# Substitutions in an antibody Fv against a Butyricimonas DUF5004 protein

The starting design was an antibody Fv seated across a helical stretch of a DUF5004 domain-containing protein from Butyricimonas. All structures and effects on binding described here were computed, not measured.

Target: MKYIYTLFLVIMAFWGCQDVKIGCLDVNNAEYMPDTMLVRKELGVIQDDWNIVRQDRMRLKVKAPWVTNQIQGVIGTAPIQYSLYDVTATDGGDAEVFKKELKVRGGGILEMPFLPESPNGRYTVSLKVEAEEYSAIIENVFTFVIRQR

Starting design: VH: DVQLQESGPSLVKPSQTLSLTCSVTGDFDEDEFWSWIRKFPGNRLEYMGYVSYKGHTYYNPSLKSRISITRDTSKNQYYLDLNSVTTEDTATYYCANEPFDYWGQGTLVTVSA VL: DIVLTQSPATLSVTPGNSVSLSCRASQSVYFFFHWYQQKSHESPRLLIKYIEKRDSGIPSRFRGRGRGTRFRLSINSVETEDFGMYFCQQLQGDPVTFGGGTKLEIK

Predicted complex (target, then binder):
């Protein structure tokens, strides 16, 4: 009886003595603003929207890559690392070609080359986010639409 | 290379129209956008608008219907008209291409009675 | 309008030292972001285009970086010819807007 009660107290003490993880990671409100990017392989052909004419002209002159904003709403203990988790391709896309071309930069900035080899289609990106003792997956957080014009 | 030169009056009376000319010389692209920018006393820069190589215009909403940018492509000249000026329109006026790698020397325009 | 806020307003530095100038945007700017230098009685001169690309003839001591709403211009080992005004600019949204400027002056 006495030894059973003592063993029970020891078990209860070990049950309550779990180490608390240091830091935090919260991705519940993670988003891009905007959350979609239109990548057009043929630039300088749209002539009925002069803001597009202007932007295409500038992009063509320097072969500018297609660069997203950084992800918003990720709260966590620095440093926070972003990497590609998955790409789902629809509308004729090829996820494996796209994954080879996509760059994930600091702050969750996504970059595609000026003239991608990826087929036209719709590419939905999921990210892995890591802090020192935490990781999370942000599913379907950004979409690239690659088309000819 | 490309040279831009602003010309026009240095003094304009309130309520009148400020009219400036940008003359462009040199080896510039046929698809250029030409813009006007002004710098107020105190070093604040304001983009005023552009005229495209096909004659399309954009005007900063802050200037609304007071601004007109026109061109004469046979002379490679681009014109700024700013109507109903006040003393708050006193600034140095620049013309430039886009994306702003060539600028004129600037011309100071004072609006004073 | 996308508002660009530059800081500090004035930066005093002894030649040979390094400095960093900040520009914050009220909305995200993806790529179309430039830096200009303007010396007294001169026109603005393009330094850094598209966030980080030096214009032709710009010394390597000038470096641009940034993402989203936060942009910086670094000048390593400031030279006497570097003193003057520095402006950031965005061409992402209409109208094109400029920052209020940072004056770089000799200490």
């Amino acid at each position: 009886m006495k030894y059973i009660y003592t063993l029970f107290l020891v078990i209860m003490a070990f049950w309550g003595c779990q180490d608390v993880k240091i830091g935090c990671l919260d991705v519940n409100n993670a988003e891009y603003m905007p959350d979609t990017m239109l990548v057009r392989k043929e630039l300088g052909v749209i002539q009925d929207d002069w803001n597009i004419v202007r932007q295409d002209r500038m992009r063509l002159k320097v072969k500018a890559p297609w660069v997203t904003n950084q992800i918003q709403g990720v709260i966590g203990t620095a440093p926070i690392q972003y990497s590609l988790y998955d790409v789902t391709a629809t509308d004729g896309g090829d996820a494996e070609v796209f994954k080879k071309e996509l760059k994930v930069r600091g702050g969750g900035i996504l970059e595609m080359p000026f003239l991608p080899e990826s087929p036209n289609g719709r590419y939905t990106v999921s990210l892995k986010v890591e802090a020192e003792e935490y990781s999370a997956i942000i599913e379907n957080v950004f979409t690239f639409v690659i088309r000819q014009r | 290379d490309v040279q831009l030169q602003e010309s026009g009056p240095s003094l304009v009376k309130p309520s009148q129209t400020l009219s400036l000319t940008c003359s462009v010389t040199g080896d510039f692209d046929e698809d250029e956008f030409w813009s006007w920018i002004r710098k107020f006393p105190g070093n604040r820069l304001e983009y005023m608008g552009y005229v495209s190589y096909k004659g399309h215009t954009y005007y900063n909403p802050s200037l609304k219907s007071r601004i007109s940018i026109t061109r004469d492509t046979s002379k490679n000249q681009y014109y700024l008209d700013l109507n109903s000026v006040t003393t708050e329109d006193t600034a140095t006026y620049y013309c430039a291409n886009e994306p702003f790698d060539y600028w004129g020397q600037g011309t100071l325009v004072t609006v004073s009675a | 309008d996308i508002v660009l806020t530059q800081s500090p307003a004035t930066l005093s530095v002894t030649p040979g030292n390094s400095v960093s100038l900040s520009c914050r945007a009220s909305q995200s700017v993806y790529f179309f972001f430039h830096w200009y230098q303007q010396k007294s009685h001169e026109s603005p001169r393009l330094l850094i285009k598209y966030i980080e690309k030096r214009d032709s003839g710009i010394p390597s001591r000038f470096r641009g970086r940034g993402r989203g709403t936060r942009f910086r211009l670094s000048i390593n080992s400031v030279e006497t010819e570097d003193f003057g005004m520095y402006f950031c600019q965005q061409l992402q949204g209409d109208p094109v807007t400029f920052g209020g400027g940072t004056k770089l002056e000799i200490k």

Numbering runs sequentially along each chain, and binder residues carry a VH or VL label. VH Phe33 lay against target Trp50, Val53, Arg54 and Arg57, while CDR-H2 gathered around that tryptophan. VH Asp31, Glu32 and Glu98 and VL Asp94 formed salt bridges with the target's basic side chains. VL Phe32 covered target Gln55 and Met58, and other CDR-L1 residues reached the loop beyond the helix.

## 1. VH Tyr53Phe + VH Pro99Tyr + VL Gly93Ser

For this mutant, the predicted outcome was a gain of affinity. Without its hydroxyl, the ring at VH 53 stayed on target Trp50 and also met Arg57. VH Tyr99 kept the proline's contact with target Met58 and extended to Lys61, while VL Ser93 only grazed target Asn51 and Arg54. The VH Glu98 salt bridge moved from target Arg54 to Arg57.

Aromatic rings can pack along the hydrocarbon stems of arginine and lysine, which may explain the gain, though no substitution was isolated. This mutant became the running best.

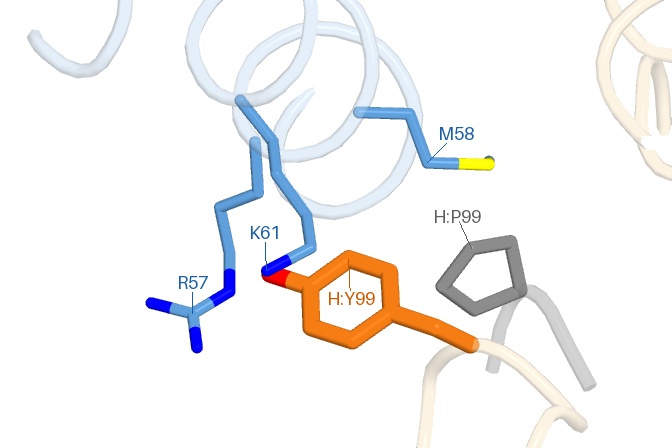
VH Pro99Tyr, with the old side chain gray, the new one orange, and target Arg57, Met58 and Lys61 blue. Here and below, any dashes link polar atoms that lie close in one sampled model; the discussion ignores those that don't recur across predictions.

## 2. VH Ser52Val + VL Ser28Arg + VL Phe31Leu

Here the substitutions sharply lowered predicted binding and were dropped. VL Arg28 touched target Asn69 but lacked the serine's hydrogen bond. VL Leu31 retained target Ala64 and lost Arg59. VH Val52 still met target Trp50, but VH Asp31, Phe33 and Phe53 all lost contacts with target Arg57. The branched valine may have displaced its neighbours, although either chain could account for the decline.

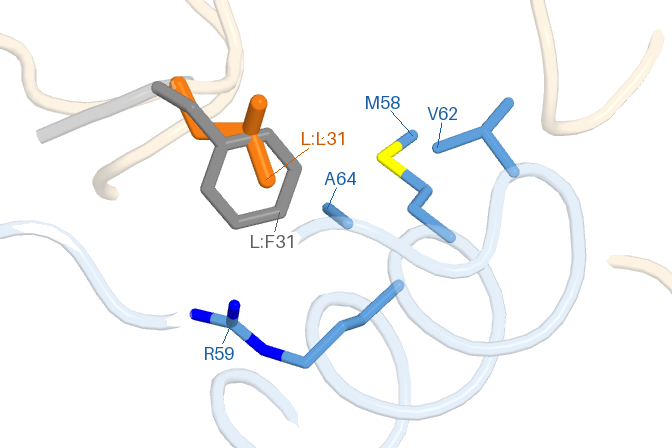
VL Phe31Leu beside target Met58, Arg59, Val62 and Ala64.

## 3. VH Phe33Glu + VL Phe32Ser + VL Leu91Met

Computed affinity for the target worsened greatly, and the running best stood. The mutant could not be placed reliably, so its contacts were unknown. Previously, VH Phe33 had spanned the target helix from Trp50 to Arg57, and VL Phe32 and Leu91 had shared target Met58. Replacing both rings with polar groups probably removed much of the central hydrophobic surface.

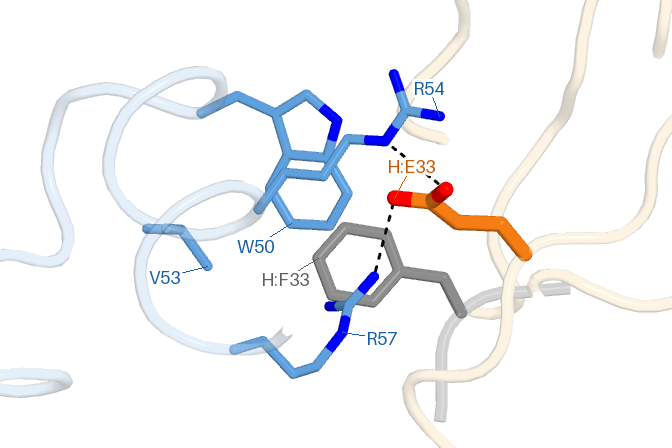
VH Phe33Glu with target Trp50, Val53, Arg54 and Arg57.

## 4. VH Phe33Tyr + VL Phe32Leu

Once this pair was introduced, the modelled interaction weakened severely, and neither substitution was kept. VH Tyr33 held target Trp50 and Arg57 but lost Val53 and Arg54. VL Leu32 preserved the contacts with target Gln55 and Met58. The added hydroxyl may have fitted poorly against the helix, though leucine could also have been a poorer match than a flat ring.

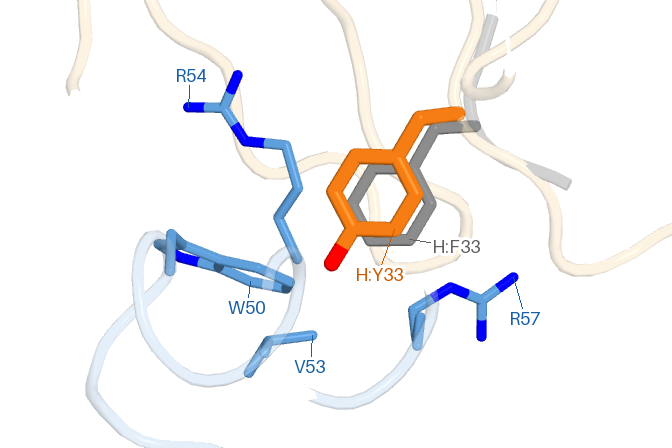
VH Phe33Tyr beside target Trp50, Val53, Arg54 and Arg57.

## 5. VL Tyr30Leu + VL Leu91Phe

With these substitutions, the binder's predicted hold loosened, and both were set aside. VL Tyr30 had reached target Met37 and Asn69, whereas the shorter leucine met Val67 instead. VL Phe91 stayed on target Met58 but lost the backbone hydrogen bond to Arg54, and VL Phe32 slipped off target Gln55. The extra bulk may have shifted VL along the helix.

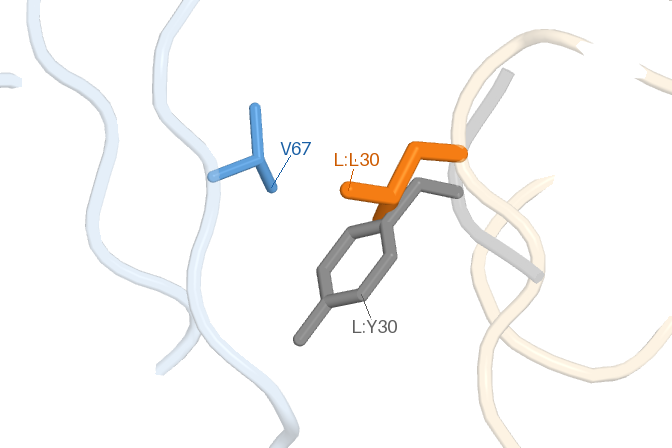
VL Tyr30Leu near target Val67, with the old binder laid onto the new pose.

## 6. VL Ser28Asn + VL Phe31Met

The prediction for this mutant was a loss of affinity, leaving the running best unchanged. VL Asn28 preserved the hydrogen bond to target Asn69 and added packing there. VL Met31 only brushed target Arg59 and Ala64, where the phenylalanine had rested. Trading a rigid ring for a flexible chain seemed the likelier cause.

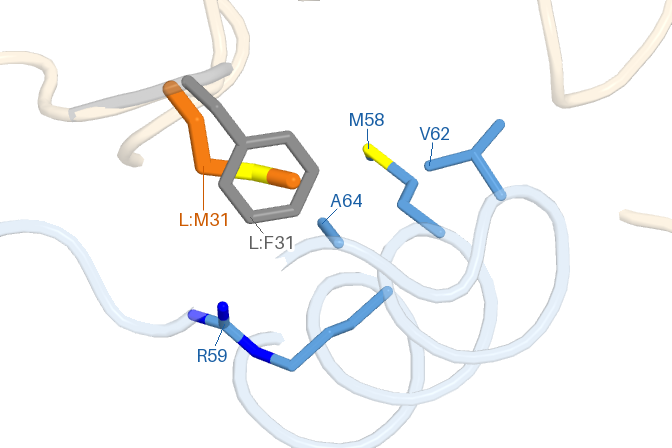
VL Phe31Met beside target Met58, Arg59, Val62 and Ala64.

## 7. VH His56Tyr + VL Phe32Ala

Here the pair reduced computed binding and was not retained. VH Tyr56 lay against target Trp50 as the histidine had. VL Ala32 kept target Met58 but no longer reached Gln55, although VL Leu91 gained a backbone hydrogen bond to that glutamine. A methyl group probably left much of the ring's space unfilled.

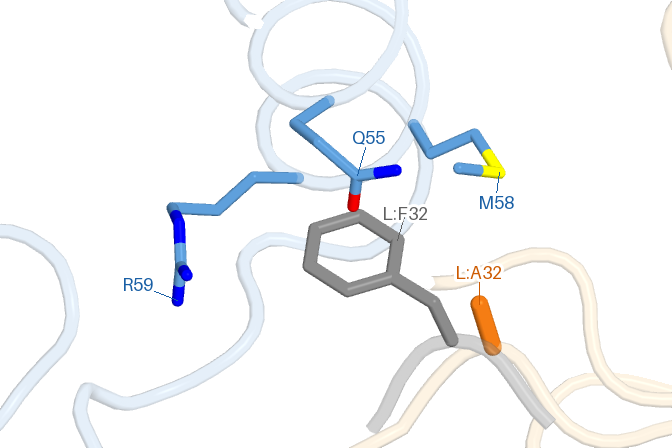
VL Phe32Ala with target Gln55, Met58 and Arg59.

## 8. VH Phe53Leu + VH Lys54Arg + VL Tyr50Phe

Predicted affinity worsened, so the running best remained. VH Leu53 lost the ring's contacts with target Trp50 and Arg57. VH Arg54 stayed on target Trp50 and added a hydrogen bond to Gln47, while VL Phe50 still covered target Met58 and Val62. The contacts suggested that the missing ring at VH 53 was the main cost.

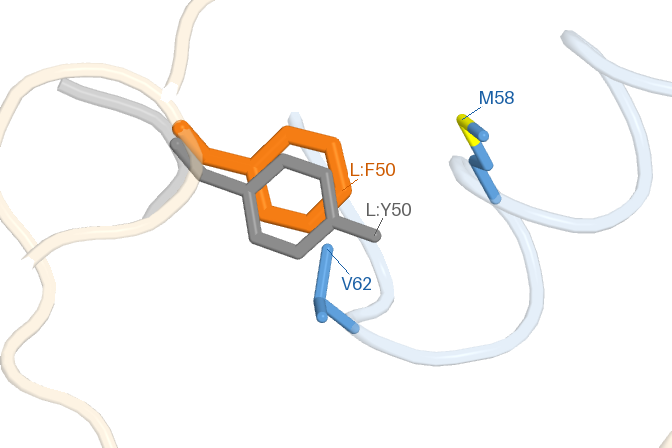
VL Tyr50Phe beside target Met58 and Val62.

## 9. VH Phe33Leu + VL Leu91Ile

Once these substitutions were made, the modelled interaction became far weaker, and both were discarded. VH Leu33 retained target Arg57 but lost Trp50, Val53 and Arg54. VL Ile91 touched target Met58 without the earlier backbone hydrogen bond to Arg54. Leucine was probably too small to span the helix as phenylalanine had, although the isoleucine may have contributed.

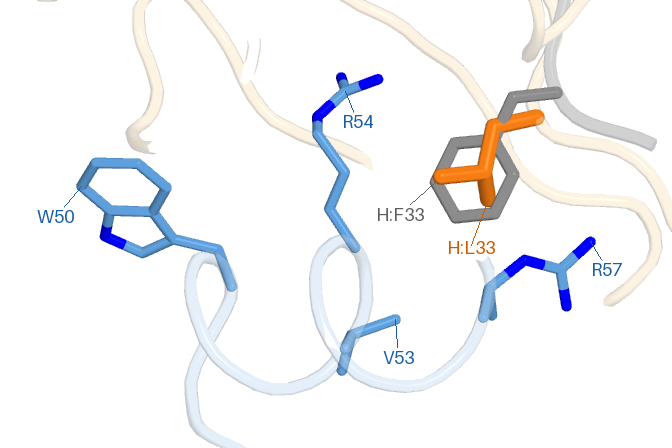
VH Phe33Leu with target Trp50, Val53, Arg54 and Arg57.

## 10. VH Ser52Ala + VL Lys53Ile

With this pair, the predicted hold on the target tightened. VH Ala52 touched target Trp50 more lightly than the serine had, and neither lysine nor isoleucine at VL 53 made a stable contact. The contacts did not explain the gain, though removing a positive charge near a basic helix might have eased repulsion. Both substitutions entered the running best.

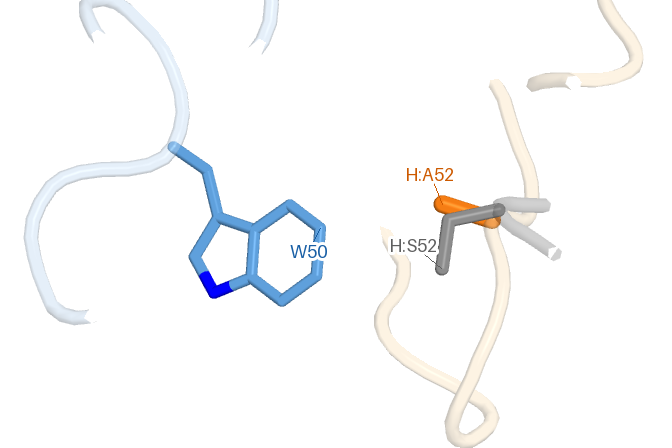
VH Ser52Ala beside target Trp50.

## 11. VH Lys54Arg + VL Gln92Phe

For this mutant, the computed result was higher affinity. VH Lys54 had only skimmed target Gln47, whereas the longer arginine hydrogen-bonded to it and lay against Trp50. VL Phe92 lost a backbone hydrogen bond to target Asn51, kept the one to Gln55 and added packing on that residue.

Both new side chains offered flat surfaces suited to such packing, and either could have helped. The same arginine had appeared in mutant 8, where its partners may have masked a benefit. This mutant became the running best.

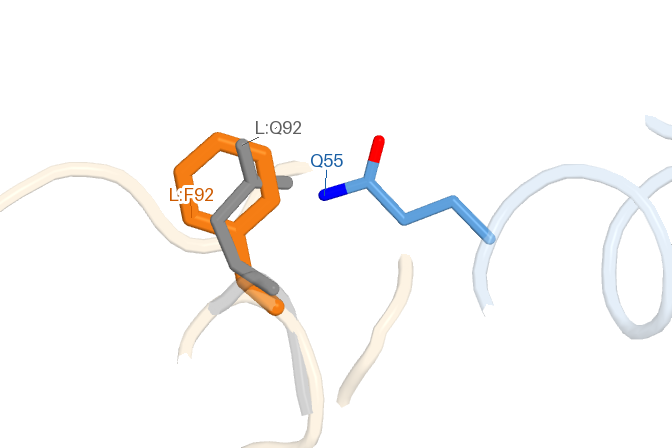
VL Gln92Phe beside target Gln55.

## 12. VH Phe33Leu + VL Phe31Glu

Here predicted binding fell steeply, and the pair was dropped. No dependable binding arrangement emerged. In the running best, VH Phe33 had covered target Trp50, Val53 and Arg54, and VL Phe31 had met target Arg59 and Ala64. Any attraction between the glutamate and target Arg59 apparently could not offset the loss of both rings.

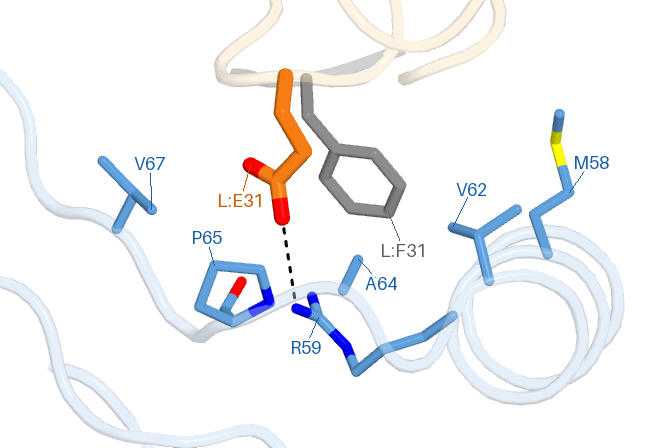
VL Phe31Glu with target Met58, Arg59, Val62, Ala64, Pro65 and Val67.

## 13. VH Tyr50Leu + VH Tyr99Gly

Modelled affinity was roughly maintained, and the running best stayed in place. VH Leu50 settled against target Trp50, which the tyrosine had hardly touched, while VH Gly99 gave up target Met58 and Lys61. New contacts, including VH Tyr58 on target Trp50, may have compensated, or the ring at VH 99 may have contributed little.

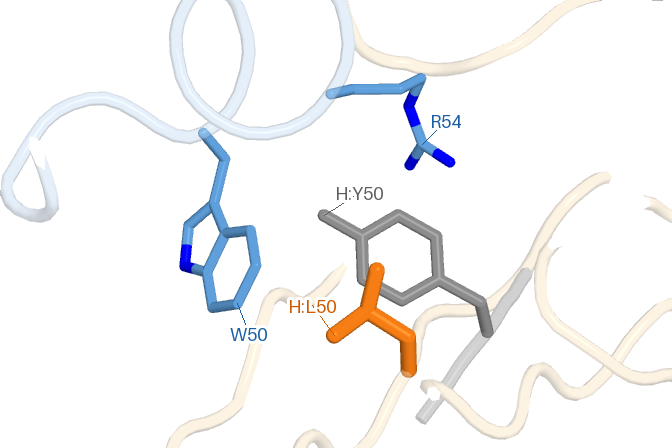
VH Tyr50Leu beside target Trp50 and Arg54.

## 14. VH Arg54Asn + VH Tyr99Gly

Once this pair was introduced, the predicted interaction persisted largely unaltered, and neither substitution was carried forward. The shorter VH Asn54 kept target Trp50 but lost the hydrogen bond to Gln47. VH Gly99 again made no lasting contact, while VH Asp31 gained a salt bridge to target Arg57. Neither replaced side chain appeared essential in this setting.

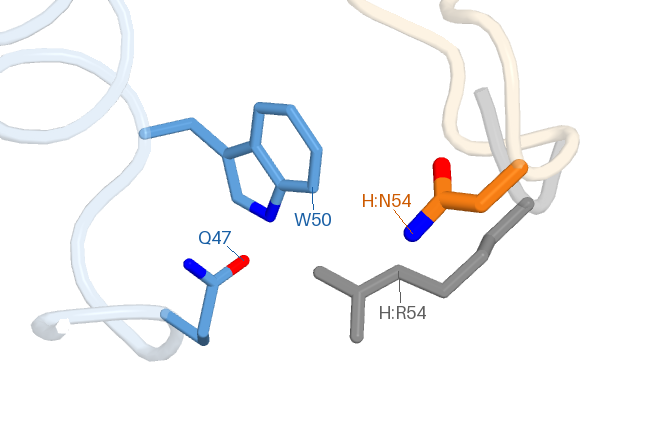
VH Arg54Asn beside target Gln47 and Trp50.

## The final design

Mutant 11 was the overall best, with a confidently modelled interface and far better predicted binding than the start. It carried VH Ser52Ala + Tyr53Phe + Lys54Arg + Pro99Tyr and VL Lys53Ile + Gln92Phe + Gly93Ser. In this complex, VL Ile53 also rested against target Val62.

Final design: VH: DVQLQESGPSLVKPSQTLSLTCSVTGDFDEDEFWSWIRKFPGNRLEYMGYVAFRGHTYYNPSLKSRISITRDTSKNQYYLDLNSVTTEDTATYYCANEYFDYWGQGTLVTVSA VL: DIVLTQSPATLSVTPGNSVSLSCRASQSVYFFFHWYQQKSHESPRLLIKYIEIRDSGIPSRFRGRGRGTRFRLSINSVETEDFGMYFCQQLFSDPVTFGGGTKLEIK

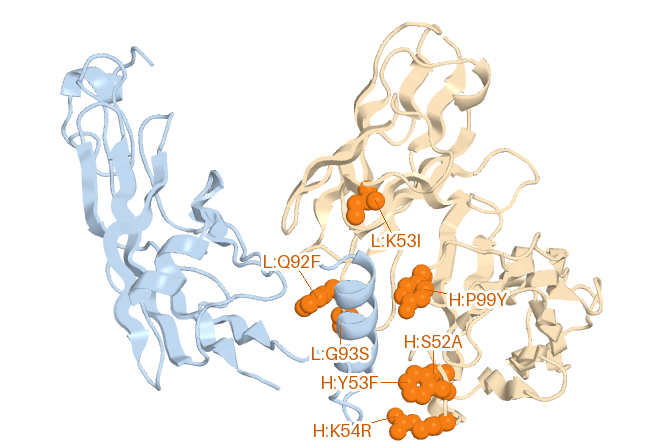
The whole final complex, with the target pale blue, the binder pale orange and side chains that differ from the start as orange spheres.

## What this target wants from a binder

The predictions favored aromatic packing along the target helix from Trp50 to Val62. They preferred phenylalanine at VH 33 and VH 53 against target Trp50 and Val53, at VL 32 against target Gln55 and Met58, and at VL 31 against target Arg59 and Ala64. VL Leu91 and Phe92 extended this surface, and VL Tyr30 reached target Met37 and Asn69. Around it, acidic VH Glu98 and VL Asp94 paired with target Arg57 and Arg54, respectively.

The predictions also favored a small residue at VH 52 and a nonpolar one at VL 53, while VH 50, 54 and 99 tolerated change. They argued against smaller, flexible or polar replacements for the central rings, above all at VH 33, where every mutant tried fared far worse, even the one with tyrosine. Because substitutions always came in groups, these preferences for individual positions remain inferences.